The target is a PaaI family thioesterase from Salibacter: MKQDHLKKLENLYYAAPINEALNPTISISEKRTTIEQFIGQSQCHAGNFAHGSVIFKLLDDAAYFAAATSQTEFFLVTASYDIKFKNPAPVGRYKAIGELIDSSGRMLTAESKVIDENEQVIAKGKGLFIPTKQPLSDLAGYSS

The starting binder is an antibody Fv: VH: EVQLVESGGGLVKPGGSLKLSCTASGFTFSKFAMSWVRQTPEKRLEWVAFISVNGDRKYYPDTVKGRFTISRDNAENTLYLQMSSLKSEDTAIYYCARHKLWALDYWGLGTTLTVSS VL: DIQMTQSPSSLSASLGGRVTITCKASQDIANFIAWYQHKPGKGPRLLIHYQDSLEPGIPSRFSGSGSGRDYSFSISNLEPEDVATYYCLQSLLGRSFGAGTKLELK

A model of the two together, with the target as the first chain:
Amino acid sequence: MKQDHLKKLENLYYAAPINEALNPTISISEKRTTIEQFIGQSQCHAGNFAHGSVIFKLLDDAAYFAAATSQTEFFLVTASYDIKFKNPAPVGRYKAIGELIDSSGRMLTAESKVIDENEQVIAKGKGLFIPTKQPLSDLAGYSS
Amino acid sequence: EVQLVESGGGLVKPGGSLKLSCTASGFTFSKFAMSWVRQTPEKRLEWVAFISVNGDRKYYPDTVKGRFTISRDNAENTLYLQMSSLKSEDTAIYYCARHKLWALDYWGLGTTLTVSS
Amino acid sequence: DIQMTQSPSSLSASLGGRVTITCKASQDIANFIAWYQHKPGKGPRLLIHYQDSLEPGIPSRFSGSGSGRDYSFSISNLEPEDVATYYCLQSLLGRSFGAGTKLELK
Repeated sequence: MKQDHLKKLENLYYAAPINEALNPTISISEKRTTIEQFIGQSQCHAGNFAHGSVIFKLLDDAAYFAAATSQTEFFLVTASYDIKFKNPAPVGRYKAIGELIDSSGRMLTAESKVIDENEQVIAKGKGLFIPTKQPLSDLAGYSS
Repeated sequence: EVQLVESGGGLVKPGGSLKLSCTASGFTFSKFAMSWVRQTPEKRLEWVAFISVNGDRKYYPDTVKGRFTISRDNAENTLYLQMSSLKSEDTAIYYCARHKLWALDYWGLGTTLTVSS
Repeated sequence: DIQMTQSPSSLSASLGGRVTITCKASQDIANFIAWYQHKPGKGPRLLIHYQDSLEPGIPSRFSGSGSGRDYSFSISNLEPEDVATYYCLQSLLGRSFGAGTKLELK
């Protein structure tokens, strides 16, 4: 159940069309998700740093999948995310670490941060996630 | 070619102070975070200090926090480690090392600190 | 703090042979592991970063593998120049080295 679920979540992440061109690496363990990814020039805004939406996607994905480790039956969606941008992100490689904080209520709370090769925090925040009625088993990417 | 050359090691009594230097060449020093790593007489490697590219972030393990200060002079391509309140446990070969791709990709030859009465 | 348990502490193997060194992390390190070769009088040499990525100029007889908490490093077709001490390093949270493995030929 638990290890099979985590592997299926990784496969679900890789199956998502938005991730195909990004060549990310995801590692999911109980209550924690780590994503490693290159951010290239095509993901930068006119000021030549990574667009805030690119950084937010990393934050959201890491927190989302950390929360998803506790939900074996239903697909989650992001209800909200409170983000703080700390430093600009030039072209380079980044890691995102998400941690599940609370799963006892109707909503799940998870935190995440994005860190560069120099251990600078690029951004961090807290997300709220809710289960939908869609079974995970109905998702083609949620497979072994 | 990337070169890192440490200097300033020597024999110091317990409680003393010493400043190590590391001169970098063959790369744009100001674009890379740097660390000091030491090898103990038991051949263990221990990370002891980190400094960001512009020097605004510095990190230390608890074993040296408050006693060691890492700094850099990007105009002179030089990394420093100021050590104070030295203990016998600080006896080691001290290496400077460059951060790249989640690893320490280039290291110097090291400089030896001996702390002994 | 992430602890890295490296084994074995020493190895003896024949020329042309194969050896495997393991590192087990105290928690999932998500492939944030590097492997180093260290010879007396020199600085450590980076061989592999991010689990299995071979550094430029390092022969393909060196390899890395693993996931989660469990990682392995192998040398095939052993040569005399491979006599050294080998270390793993985790870089997910802070920096922690394994205790090292001394490799000898015979």

The site covers strands bearing T25–S29, R32, T34, E36, R93–K95, I97, K113, I115 and K124, plus the acidic D116–E119 loop. Binder residues are marked VH or VL, unmarked ones are the target's, and numbering is sequential along each chain. All structures and binding outcomes here are computed predictions, not measurements.

The mutant combining VH R57L with VL Y50M and VL S91D is predicted to bind far worse than the start. Originally, VH R57 hydrogen-bonds to the E119 backbone, VL Y50 lies against E36, and VL S91 makes a backbone hydrogen bond with K95. Leucine cannot replace arginine's bond, but no reliable pose emerges to show the cause.

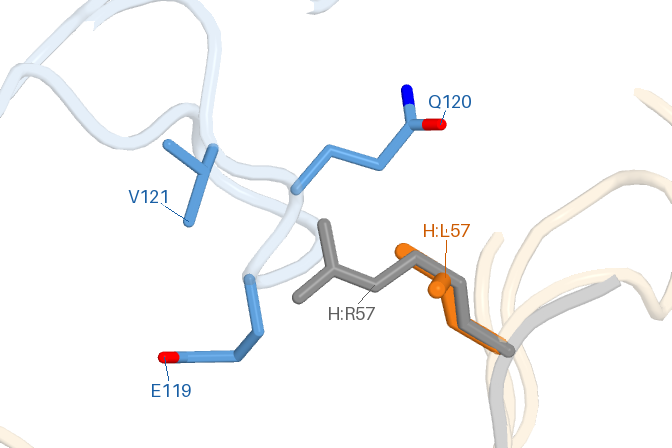
VH R57L overlaid on the earlier pose near E119 and Q120, with the old side chain gray, the new orange and target residues blue. Dashes in these pictures mark polar contacts in a single prediction; the text follows the consensus of the predictions, so the two can differ.

Predicted affinity falls sharply from the start with VH F50Y, VL L93M and VL R95N. VH F50 and VL R95 originally meet E119 through packing and a salt bridge, respectively. Asparagine removes the positive charge, a plausible cost, though the mutant's placement is uncertain.

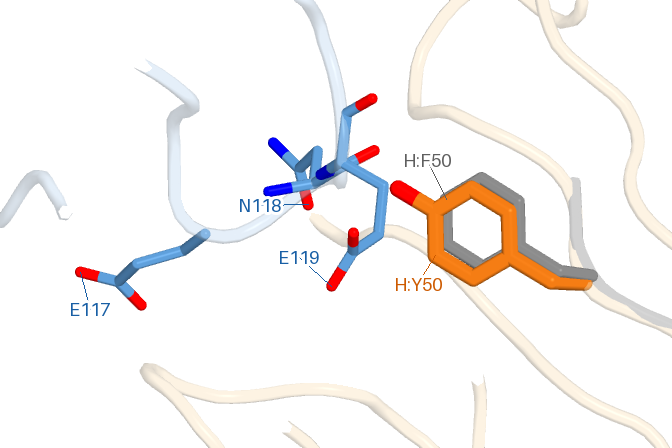
VH F50Y overlaid on the earlier pose beside E117–E119.

VH F32I with VL F32N and VL Y50R also greatly underperforms the start in silico. The VL edits remove two rings that cover E36, one also reaching T34 and K95. Losing that flat packing surface may matter, but the new contacts are unresolved.

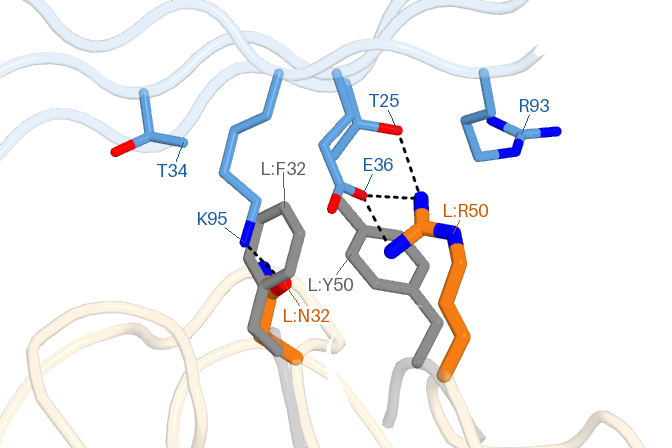
VL F32N and VL Y50R near T34, E36 and K95.

Together, VH V53I, VH L101Q and VL L93M are predicted to be strongly deleterious. In the start, VH V53 touches N118, VH L101 rests on R93, and VL L93 grazes R32 and I97. Without a dependable pose, the contacts don't explain the loss.

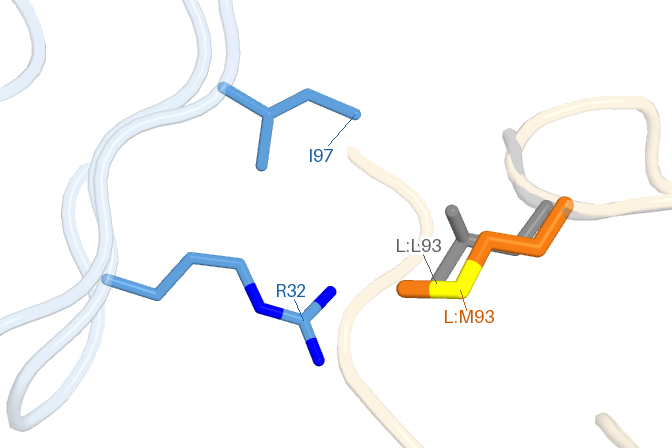
VL L93M overlaid on the earlier pose by R32 and I97.

VH F32V, VH K100T and VL L92F are predicted to impair binding severely. Both original VH residues only brush the acidic loop, while VL L92 makes a backbone hydrogen bond with K95. A bulky ring might disturb that bond, although the mutant cannot be placed reliably.

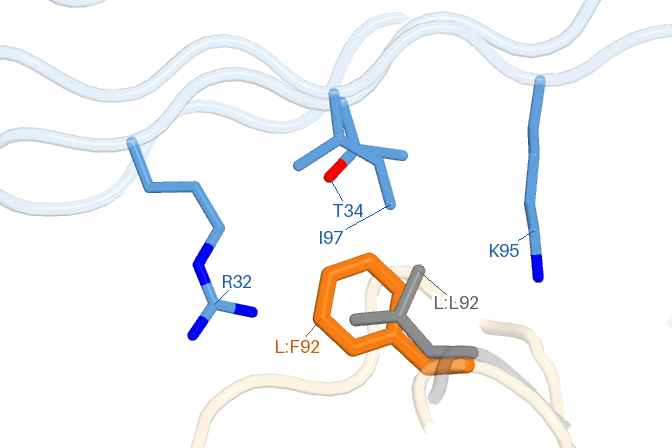
VL L92F overlaid on the earlier pose near T34 and K95.

With VH D56G, VH R57Y and VL F32W, predicted binding is far weaker than the start's. The edits remove the arginine that bonds to E119 and enlarge the ring against T34, E36 and K95. Crowding is possible, but the resulting geometry is uncertain.

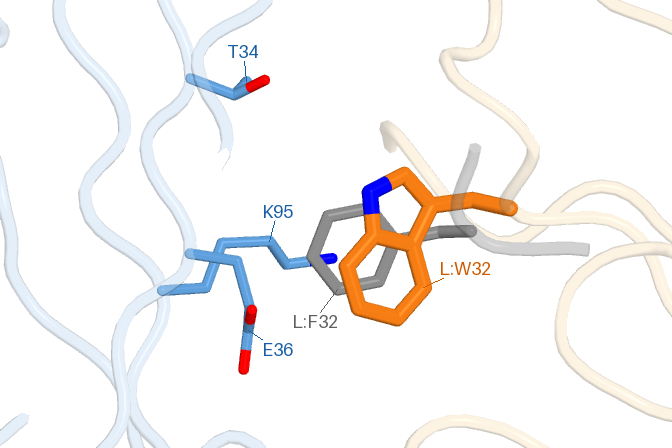
VL F32W beside T34, E36 and K95.

VH R57E, VH L101K and VL G94E are predicted to improve binding greatly, and all carry forward into the best design so far. The pose shifts. In CDR-H2, VH E57 trades the E119 hydrogen bond for salt bridges with K113 and K124. In CDR-L3, VL E94 pairs with R32, where glycine had no steady contact. VH K101 gives up leucine's packing on R93 and makes backbone hydrogen bonds with E117 and N118.

Elsewhere, VH Y59 gains a hydrogen bond to K113 and VH H99 settles against E119, while VH A33 leaves N118 and VH W102 loses its bond to E36. Matching acids to the basic strand residues probably helps, though no edit is isolated.

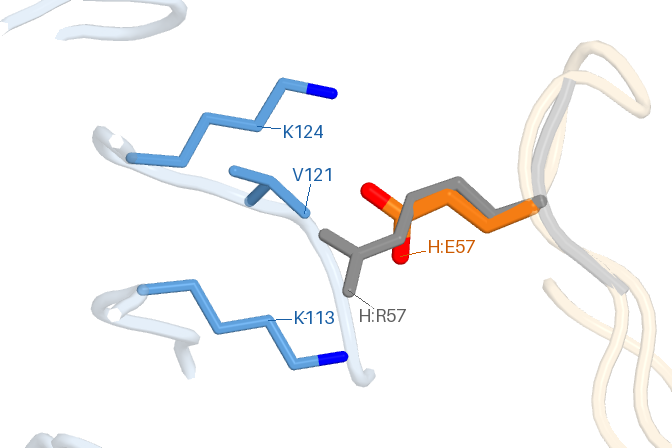
VH R57E near K113 and K124, with the old binder overlaid on the new pose.

Against this new design, VH W102K, VL S91Y and VL E94K make predicted affinity plunge. No trustworthy pose results, but the mutant removes the CDR-H3 ring spanning Y94, K95 and I115–E117 and turns R32's acidic partner positive. Either could be costly.

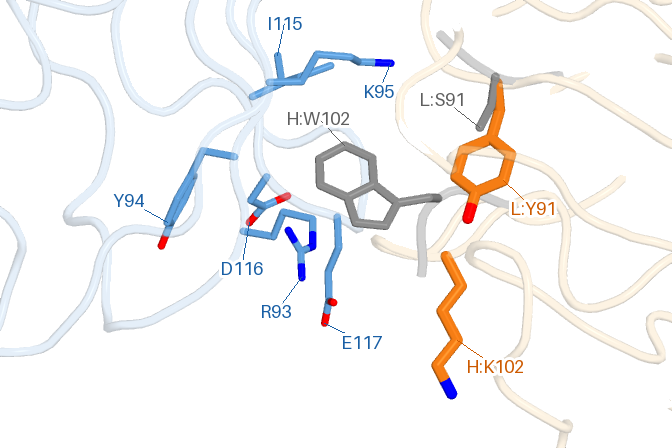
VH W102K and VL S91Y overlaid on the earlier pose near Y94, K95 and E117.

The mutant with VH H99V, VH W102F and VL S91T is predicted to bind worse. VH V99 still touches E119, VL T91 keeps the backbone bond with K95, and the smaller ring exchanges I115 for R93. The VH E57 bridge to K113 and the VH K101 bond to N118 disappear, so the cost may be indirect.

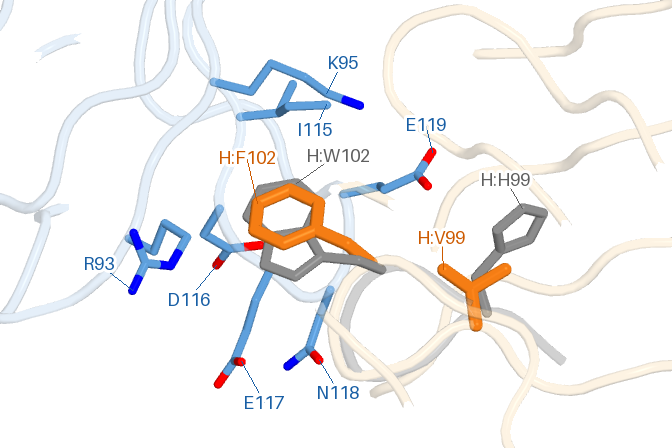
VH W102F and VH H99V near R93, I115 and E119.

VH H99T, VH L104W and VL S53T underperform the best design so far in silico. Threonine keeps the E119 contact, the other two positions have no steady contact before or after, and VL L93 comes away from R32. Both mutants replacing VH H99 lose ground, hinting that histidine fits better here.

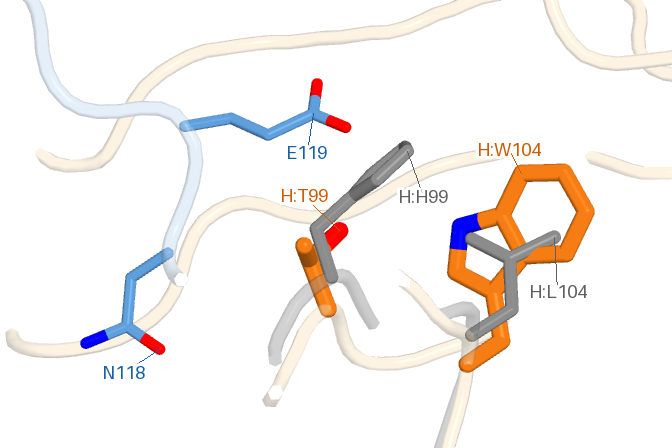
VH H99T and VH L104W, shown with N118 and E119.

A large drop in predicted affinity follows VH F50R, VL Q27Y and VL Y50Q. VH R50 replaces packing on E119 with a salt bridge, but VL Y27 loses the hydrogen bond to S27, and VL Q50 loses tyrosine's bond and packing with R93. The new charge pair apparently cannot offset those losses.

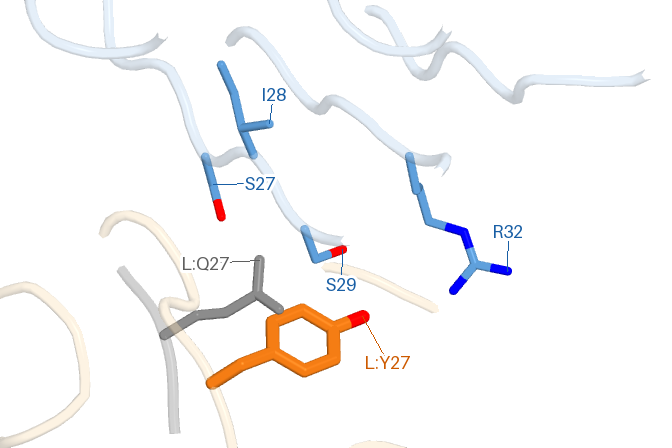
VL Q27Y near S27, S29 and R32.

VH K100D, VH W102F and VL A30L are predicted to be beneficial, and all three join the best design so far. In CDR-L1, alanine reached only T25, whereas VL L30 covers T25, I26 and S27. VH F102 keeps the backbone bond with E117 and gains R93 while releasing K95 and I115. VH D100 puts a like charge near E117, which lysine only brushed. Leucine's wider packing may outweigh that repulsion; the phenylalanine is hard to credit, having also appeared in a losing mutant.

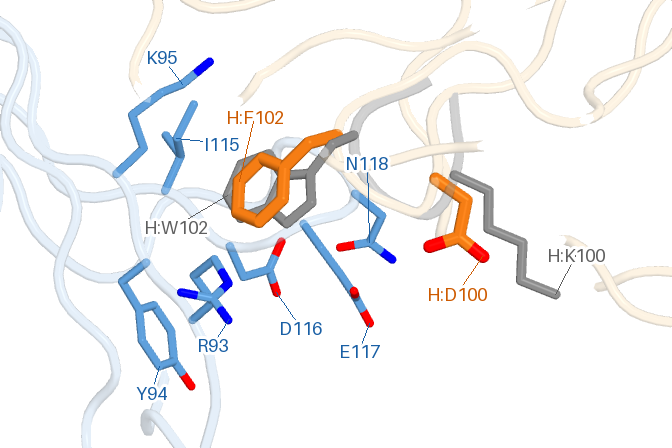
VH W102F and VH K100D near R93, Y94 and E117.

The CDR-H2 edits VH S52D, VH V53K and VH N54D are predicted to be roughly neutral and are not kept. None of these positions had a steady contact in the best design so far. VH K53 now touches Q120 and makes a backbone hydrogen bond with it, and VH E57 gains a bridge to K86, without evident benefit.

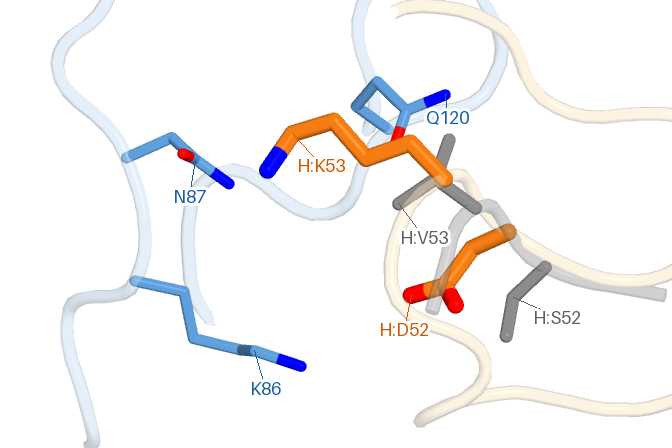
VH V53K and VH S52D, shown with K86 and Q120.

With VH F102M, VL Q27L and VL F32D, the Fv is predicted to bind much worse. Methionine keeps the E117 backbone bond but leaves R93, Y94 and D116, and leucine drops the S27 hydrogen bond. VL D32 pairs with K95 but sits near acidic E36, suggesting that a neutral ring better suits this mixed-charge patch.

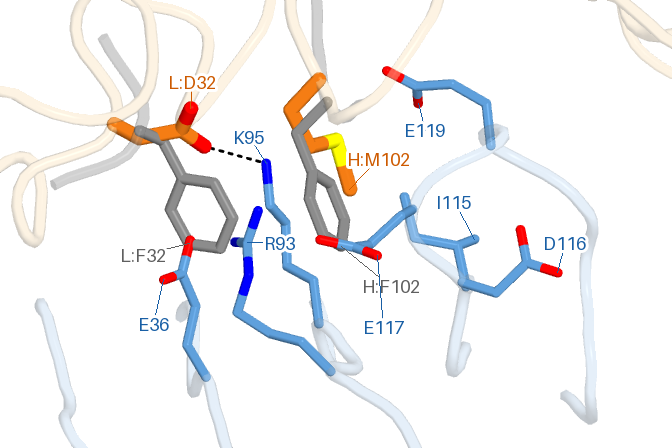
VH F102M and VL F32D near E36, K95 and E117.

VH E57Q, VL L93N and VL R95S are predicted to impair binding heavily. They remove the charges pairing with K113, K124 and E119, along with the leucine against R32 and I97. Lost salt bridges are a likely cause, though the new pose is unreliable.

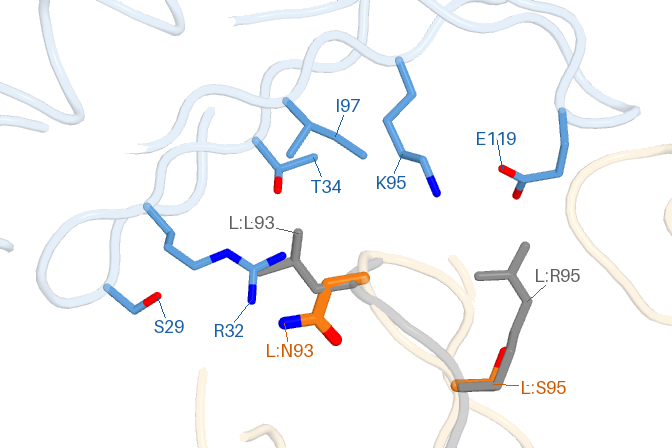
VL L93N and VL R95S overlaid on the earlier pose near R32, I97 and E119.

Predicted affinity also falls steeply with VH F32W, VH A33L and VL L92V. Both CDR-H1 residues previously skimmed the acidic loop, while VL L92 lay against T34. Added bulk could crowd the loop and valine could fall short of T34, but no firm pose supports either idea.

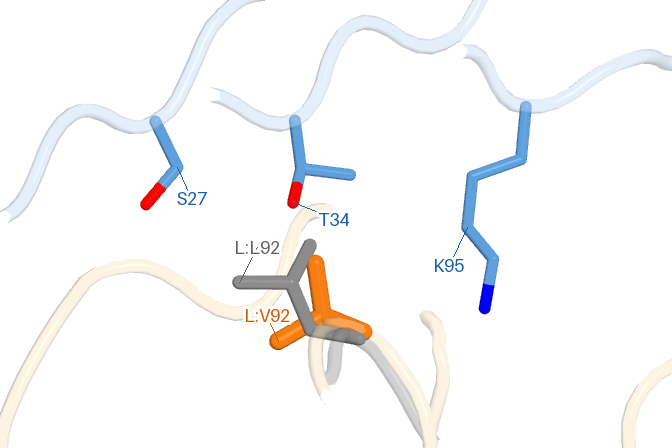
VL L92V near S27, T34 and K95.

The best design overall, predicted to bind far better than the start, carries VH R57E, VH K100D, VH L101K, VH W102F, VL A30L and VL G94E: VH: EVQLVESGGGLVKPGGSLKLSCTASGFTFSKFAMSWVRQTPEKRLEWVAFISVNGDEKYYPDTVKGRFTISRDNAENTLYLQMSSLKSEDTAIYYCARHDKFALDYWGLGTTLTVSS VL: DIQMTQSPSSLSASLGGRVTITCKASQDILNFIAWYQHKPGKGPRLLIHYQDSLEPGIPSRFSGSGSGRDYSFSISNLEPEDVATYYCLQSLLERSFGAGTKLELK

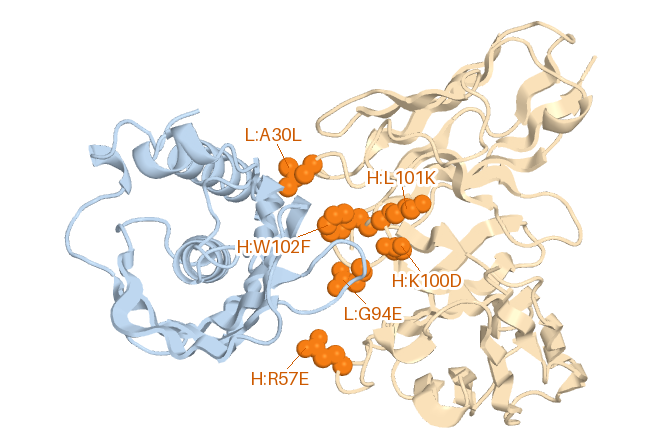
The final complex, with the target pale blue, the binder pale orange and side chains that differ from the start as orange spheres.

The predictions favor acids at VH 57 and VL 94, facing K113/K124 and R32 respectively, and arginine at VL 95 facing E119, with VH F50 and VH H99 alongside. They favor aromatic rings at VH 102, VL 32 and VL 50 over the patch around E36 and R93–K95, leucines at VL 30, VL 92 and VL 93 on the strands, and a polar VL 27 for S27. Backbone hydrogen bonds tie CDR-H3 to E117 and CDR-L3 to K95.

Because the edits come in groups, these preferences are inferences. The modelled results argue against removing those rings, neutralizing or reversing the paired charges, placing an acid beside E36, or adding bulk to CDR-H1 next to the acidic loop.